Mutational analysis of a nanobody directed at a bacterial transcriptional repressor

The target was a bacterial transcriptional repressor, or possibly one domain of it, with the sequence: MNRTHEAQWILDILTDRGQKITTPRQAMAQIIATRTGVFSPNEIIEDATGMDRVTVYRILDLFELLDIIHPVLTHHGEKHYEVHGTAHHHHIVCTGCEKTSCIDCTEKRKKAKGFTQLHHSVVFTGLCEHCSRI

The starting binder was a 122-residue nanobody: QVQLVESGGGLVQAGASLRLSCAASGSISVSRAFYMGWYRQAPGKQRELVAAIFISRGVINYADSVKGRFTISRDRAKNMVYLQMNSLKPEDTAVYYCNFDVLVNGRVIESWGQGTQVTVSS

Modelled complex:
Amino acid sequence: MNRTHEAQWILDILTDRGQKITTPRQAMAQIIATRTGVFSPNEIIEDATGMDRVTVYRILDLFELLDIIHPVLTHHGEKHYEVHGTAHHHHIVCTGCEKTSCIDCTEKRKKAKGFTQLHHSVVFTGLCEHCSRI
Amino acid sequence: QVQLVESGGGLVQAGASLRLSCAASGSISVSRAFYMGWYRQAPGKQRELVAAIFISRGVINYADSVKGRFTISRDRAKNMVYLQMNSLKPEDTAVYYCNFDVLVNGRVIESWGQGTQVTVSS
Repeated sequence: MNRTHEAQWILDILTDRGQKITTPRQAMAQIIATRTGVFSPNEIIEDATGMDRVTVYRILDLFELLDIIHPVLTHHGEKHYEVHGTAHHHHIVCTGCEKTSCIDCTEKRKKAKGFTQLHHSVVFTGLCEHCSRI
Repeated sequence: QVQLVESGGGLVQAGASLRLSCAASGSISVSRAFYMGWYRQAPGKQRELVAAIFISRGVINYADSVKGRFTISRDRAKNMVYLQMNSLKPEDTAVYYCNFDVLVNGRVIESWGQGTQVTVSS
């Protein structure tokens, strides 16, 4: 399995922005590149076996600063993210199991005076079919 | 180019206190850092995290072995980061390094100091 190809766009951003391609950064790029929808640091830590929490948080902060990911909500004191550079879409989060899904965005982005790199994010909450059946 | 310089190390007896300082110089300001950490390396061991500040998250993290004894802090006016080390133990003997992540002109710069020796005798 060659997961490096799927992460190459992240590695290219790191290189273009003068960042070193360290082993932890490459591992994080591979984990994040395949994510669709909203994710939390704890989910990343679970996937990044052998990488300590502080290293994961430092790289998430790096990726946020480089606009590779962006925060979409804060839940239980933790930022939740999505991968930047996909088609505009909104998110649904299950309040029972925290399962996430995407909904297409049909709204136009508006400019704001004195700002660049504008983003918007809409998160719906509800119960998925599984959690609704209790 | 960022230079970090640690100071305040030395030889002390078990139970004593020390305060380590990390001075940032050049174009780097403590107020522009989004990560500030202290690490240590004992002879023959790997470098390990001691304490860290994550600015955007508002979180301070400590290694289990130093919780309740060590305190990380910063002084933005003096461009300094500190590690207050109380109730020192022989196991705390190591070279201590400070480490910053700073955003400068859209680039993230990681910097390390050269280290300061802390030796705790029993």

The site was largely helical. It presented charged Arg58 and Asp61 among the hydrophobic or aromatic Val54, Tyr57, Leu62 and Leu65, together with Arg17, Gln19 and the strand residue Tyr81. Residues are numbered sequentially along each chain, without an antibody scheme, and mutations always refer to the binder. All structures and binding outcomes were computed predictions rather than measurements.

1. Y35R and R57V replaced binder Tyr35 in CDR1, which lay against target Val54 and Arg58, and binder Arg57 in CDR2, which rested on target Tyr57, formed a salt bridge with Asp61 and hydrogen-bonded to Tyr81. The resulting nanobody was predicted to bind far more loosely than the starting design. It could not be placed reliably, perhaps because a salt bridge was removed and a positive charge introduced beside target Arg58.

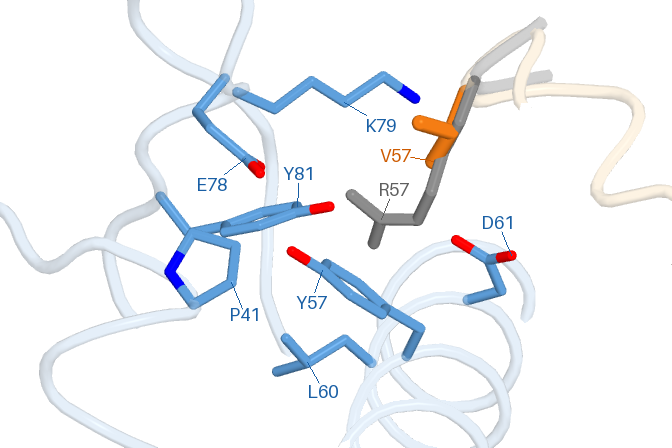
R57V is overlaid on the earlier pose, with the old side chain gray, the new one orange and target residues, including Tyr57, Asp61 and Tyr81, blue. Throughout, dashed lines are the polar contacts of just the one model drawn; some don't hold up in repeat predictions, and the text doesn't count them.

2. R57F and V104L altered the same arginine and binder Val104, which had no steady target contact. Built from the starting design, this variant was the weaker binder in the prediction. Binder Phe57 contacted target Tyr57, Asp61, Lys79 and Tyr81, and binder Ser56 gained a hydrogen bond to that aspartate. These contacts apparently did not replace the arginine's polar interactions.

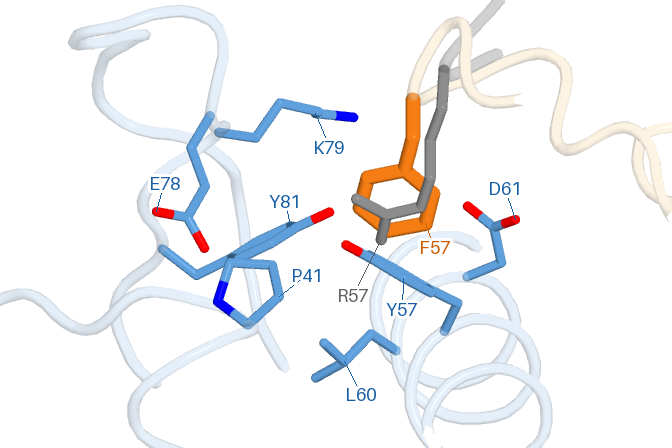
R57F is shown with target Tyr57, Asp61, Lys79 and Tyr81.

3. F34L and D101S changed binder Phe34, which lay against target Asp61 and Leu65, and binder Asp101 in CDR3, which formed a salt bridge with target Arg58. The variant was expected to bind much less tightly than the starting design. No dependable pose emerged, and loss of either the ring or the charge could have been responsible.

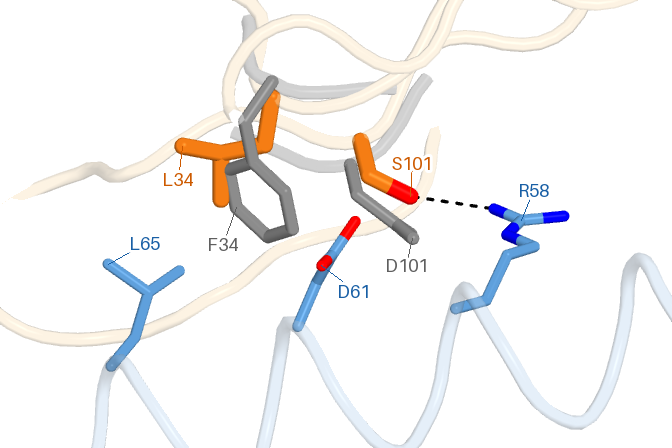
F34L and D101S are shown with target Arg58, Asp61 and Leu65.

4. D101Y and G106M replaced that salt-bridging aspartate and binder Gly106, whose backbone hydrogen-bonded to target Arg17. The pair was predicted to be strongly affinity-lowering. Its contacts were uncertain, but as in the preceding variant, target Arg58 had lost an acidic partner, a plausible shared cause.

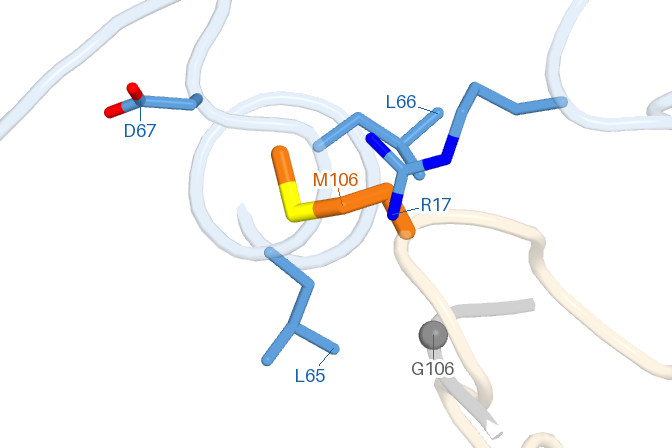
G106M is overlaid on the earlier pose near target Arg17, Leu65, Leu66 and Asp67.

5. Y35K and N99L changed two binder neighbours of target Arg58: Tyr35, which packed against it, and Asn99, which hydrogen-bonded to it. The resulting nanobody was modelled as a far looser binder than the starting design. Its position was unresolved, although a lysine and a nonpolar leucine would probably make poor surroundings for an arginine.

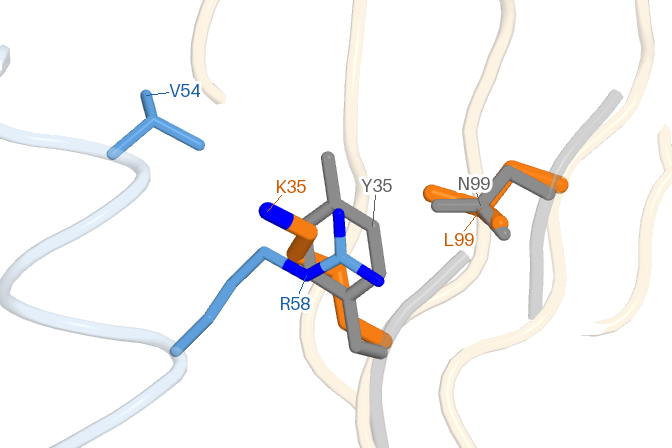
Y35K and N99L are overlaid on the earlier pose beside target Val54 and Arg58.

6. Y35V and G106V put valines at binder positions that had touched target Val54 and Arg58, and target Arg17, respectively. Compared with the starting design, the variant was much the weaker predicted binder, with no reliable placement. Valine may have been too small to replace the ring, or too restrictive for the glycine's backbone.

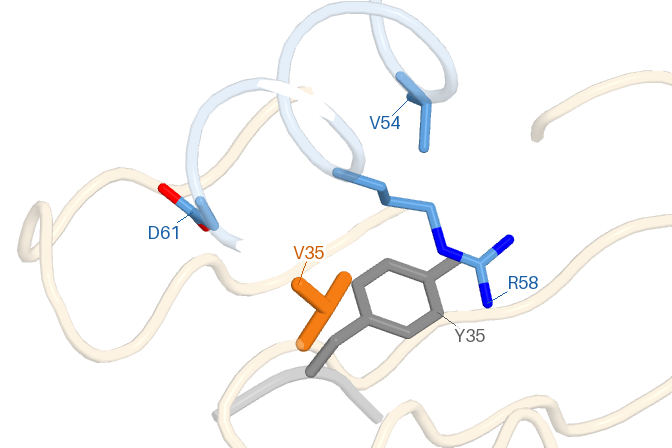
Y35V is shown with target Val54, Arg58 and Asp61.

7. F54V shortened binder Phe54, a CDR2 residue that lay across target Val54, Tyr57 and Arg58. Taken alone, the mutation was expected to loosen binding relative to the starting design. The complex could not be modelled with confidence, which suggested that valine could not cover the surface spanned by the ring.

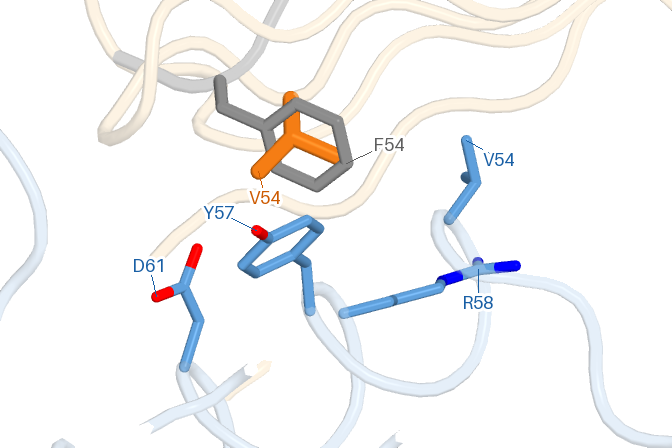
F54V is shown with target Val54, Tyr57, Arg58 and Asp61.

8. Y35W and S56G enlarged the binder ring beside target Val54 and Arg58 and removed a side chain that only grazed target Asp61 and Lys79. The variant was computed to be strongly affinity-lowering and lacked a trustworthy pose. Tryptophan may have been too bulky, or glycine may have made CDR2 too flexible.

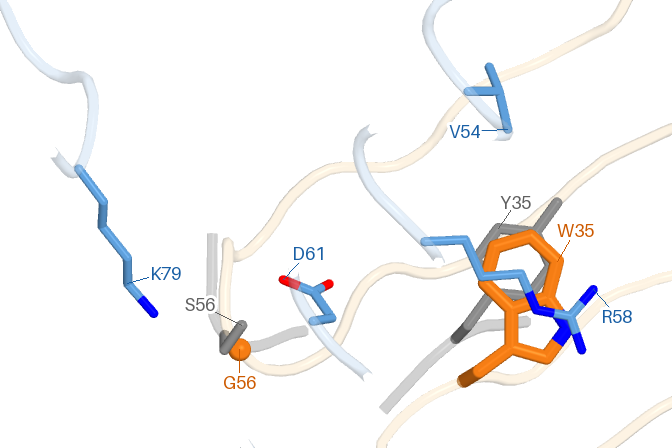
Y35W and S56G are shown with target Val54, Arg58, Asp61 and Lys79.

9. S31E and F34Y changed binder Ser31, which had no persistent contact, and binder Phe34, which touched target Asp61 and Leu65. The resulting nanobody was predicted to bind more tightly and became the best design so far. Binder Tyr34 kept the same partners and Glu31 gained none, so the contacts did not explain the improvement or assign it to either mutation.

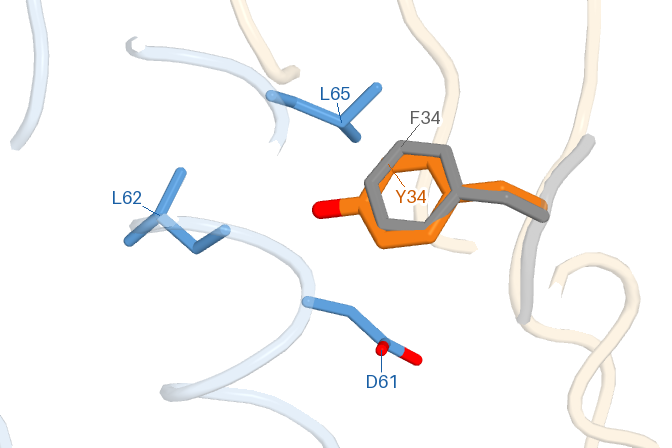
F34Y is shown with target Asp61, Leu62 and Leu65.

10. Y35F and R57S removed the hydroxyl of binder Tyr35, beside target Val54 and Arg58, and the arginine that engaged target Tyr57, Asp61 and Tyr81. Built from variant 9, this was by far the weaker predicted binder and could not be positioned reliably. Losing the arginine may have sufficed, leaving the hydroxyl's role open.

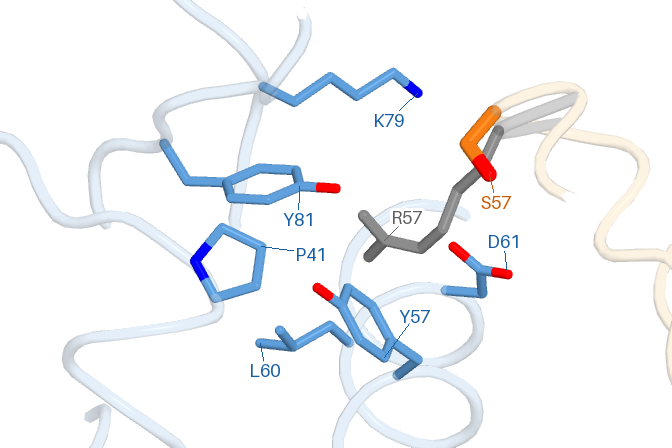
R57S is shown with target Tyr57, Asp61 and Tyr81.

11. R57Q and G106Y replaced the same arginine and binder Gly106, which in variant 9 only brushed target Arg17 and Leu66. The variant was expected to bind far less tightly than the best design so far. Binder Gln57 still lay on target Tyr57 and hydrogen-bonded to Asp61 and Tyr81. The binder's Tyr106 backbone and Ser56 also formed hydrogen bonds to target Arg17 and Lys79, respectively. Neutral bonds may have been no substitute for the salt bridge, though the tyrosine could have carried its own cost.

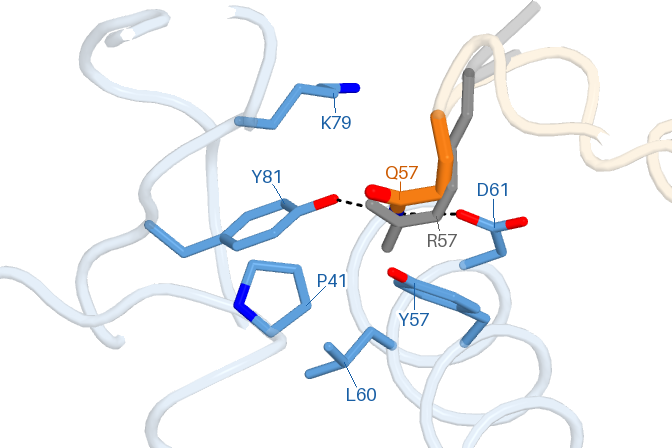
R57Q is shown with target Tyr57, Asp61, Lys79 and Tyr81.

12. I55P and V59I changed two CDR2 residues without steady target contacts. The pair was predicted to be affinity-enhancing relative to variant 9 and was carried forward. Binder Ile59 now reached target Tyr57, while Pro55 made no lasting contact. The extra packing may have helped, as may stiffening of the loop by proline.

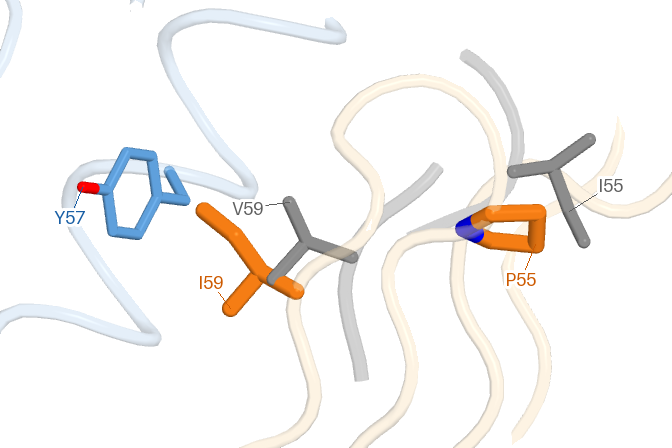
V59I and I55P are shown with target Tyr57.

13. Y35Q and F54N put amides in place of two binder rings that touched target Val54 and Arg58, the second also reaching target Tyr57. The resulting nanobody was modelled as a far looser binder than variant 12. No reliable arrangement was found, plausibly because smaller polar groups could not reproduce the aromatic packing.

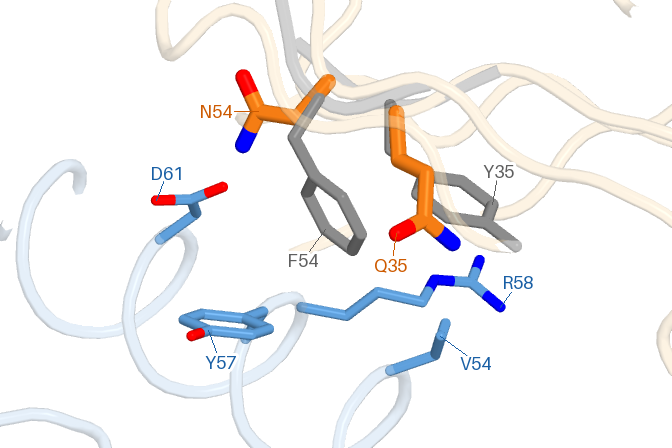
F54N and Y35Q are overlaid on the earlier pose beside target Val54, Tyr57, Arg58 and Asp61.

14. R32N replaced binder Arg32, a CDR1 residue with no stable target contact. Built from variant 12, this was the stronger predicted binder and became the best design so far. Asn32 likewise made no steady contact, and binder Arg107 lost a hydrogen bond to the backbone of target Gly18. The contacts did not account for the gain, which may have reflected charge or loop shape.

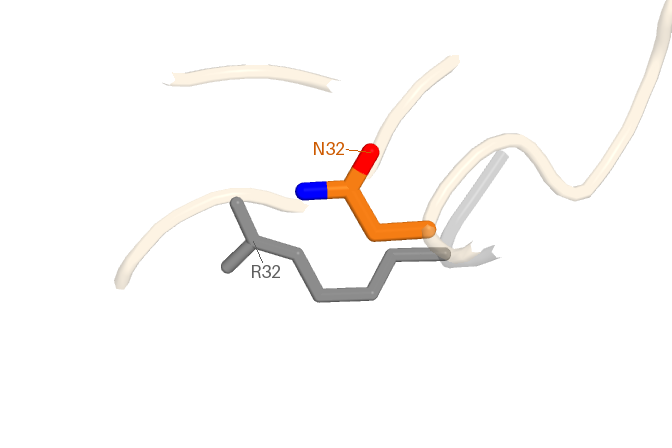
R32N is shown with no target residue close enough to be drawn.

15. R57S and I59V shortened two binder residues resting on target Tyr57, of which the arginine also bonded to target Asp61 and Tyr81. The variant was expected to bind much less tightly than variant 14. Neither new residue held a contact, presumably for lack of reach.

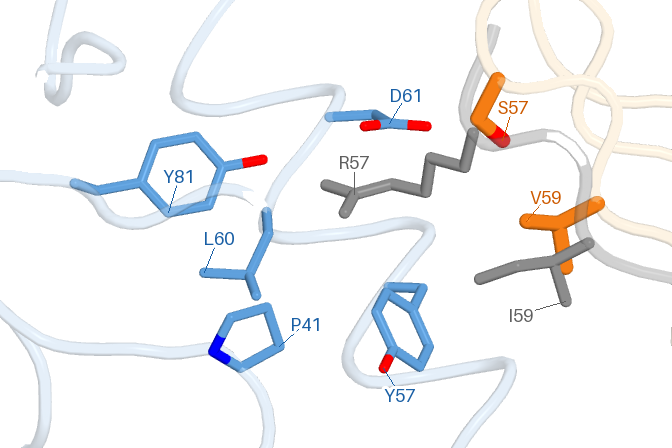
R57S and I59V are shown with target Tyr57, Asp61 and Tyr81.

16. R57S and I109V changed that arginine again, along with binder Ile109, which had no regular target partner. The pair was computed to be strongly affinity-lowering relative to variant 14. Neither new residue engaged the target steadily, and binder Val108 lost its packing against target Leu65. The recurrence of this result with different accompanying mutations pointed to R57S as the likely cause.

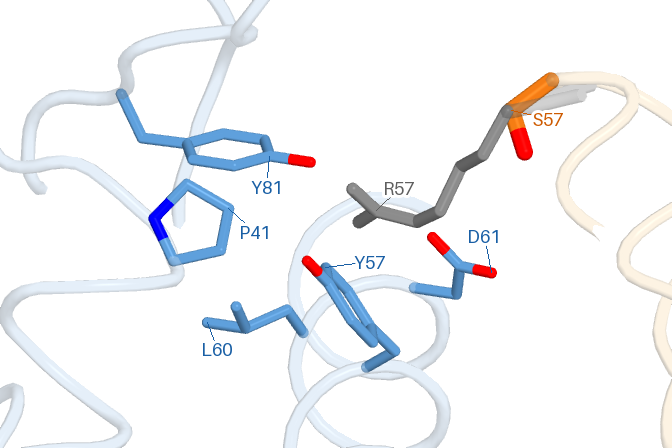
R57S is shown with target Pro41, Tyr57, Leu60, Asp61 and Tyr81.

The best design overall was variant 14, which carried S31E, R32N, F34Y, I55P and V59I. It had a confidently modelled interface and was predicted to bind far better than the starting design. Its sequence was: QVQLVESGGGLVQAGASLRLSCAASGSISVENAYYMGWYRQAPGKQRELVAAIFPSRGIINYADSVKGRFTISRDRAKNMVYLQMNSLKPEDTAVYYCNFDVLVNGRVIESWGQGTQVTVSS

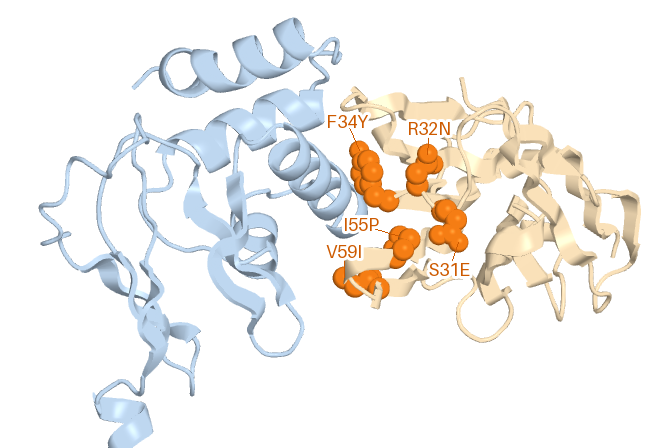
The final complex is shown with the target pale blue, the binder pale orange and the side chains that differ from the start as orange spheres.

Overall, the predictions favored a binder that complemented both charges of the helical site. Target Arg58 was met by acidic binder residues Asp101 and Glu110 and by hydrogen bonds from Tyr39 and Asn99. Target Asp61 was best served by binder Arg57, since every variant with a neutral residue there fared worse, although each carried a second mutation.

Around these charges, the favored design had aromatic packing: binder Tyr35 and Phe54 over target Val54 and Arg58, and binder Tyr34 against target Asp61 and Leu65. Binder Ile59 added hydrophobic contact with target Tyr57. Binder Leu49 and Asn61 touched target Val54, while binder Val108 packed against target Leu62 and Leu65 and bonded through its backbone to Gln19, but these binder positions, like Tyr39 and Glu110, were never varied. The predictions argued against neutralizing binder Arg57 or Asp101, shrinking Phe54 or, on the evidence of paired mutations, replacing Tyr35 or Gly106. They favored preserving this core and making changes at its margins in CDR1 and CDR2.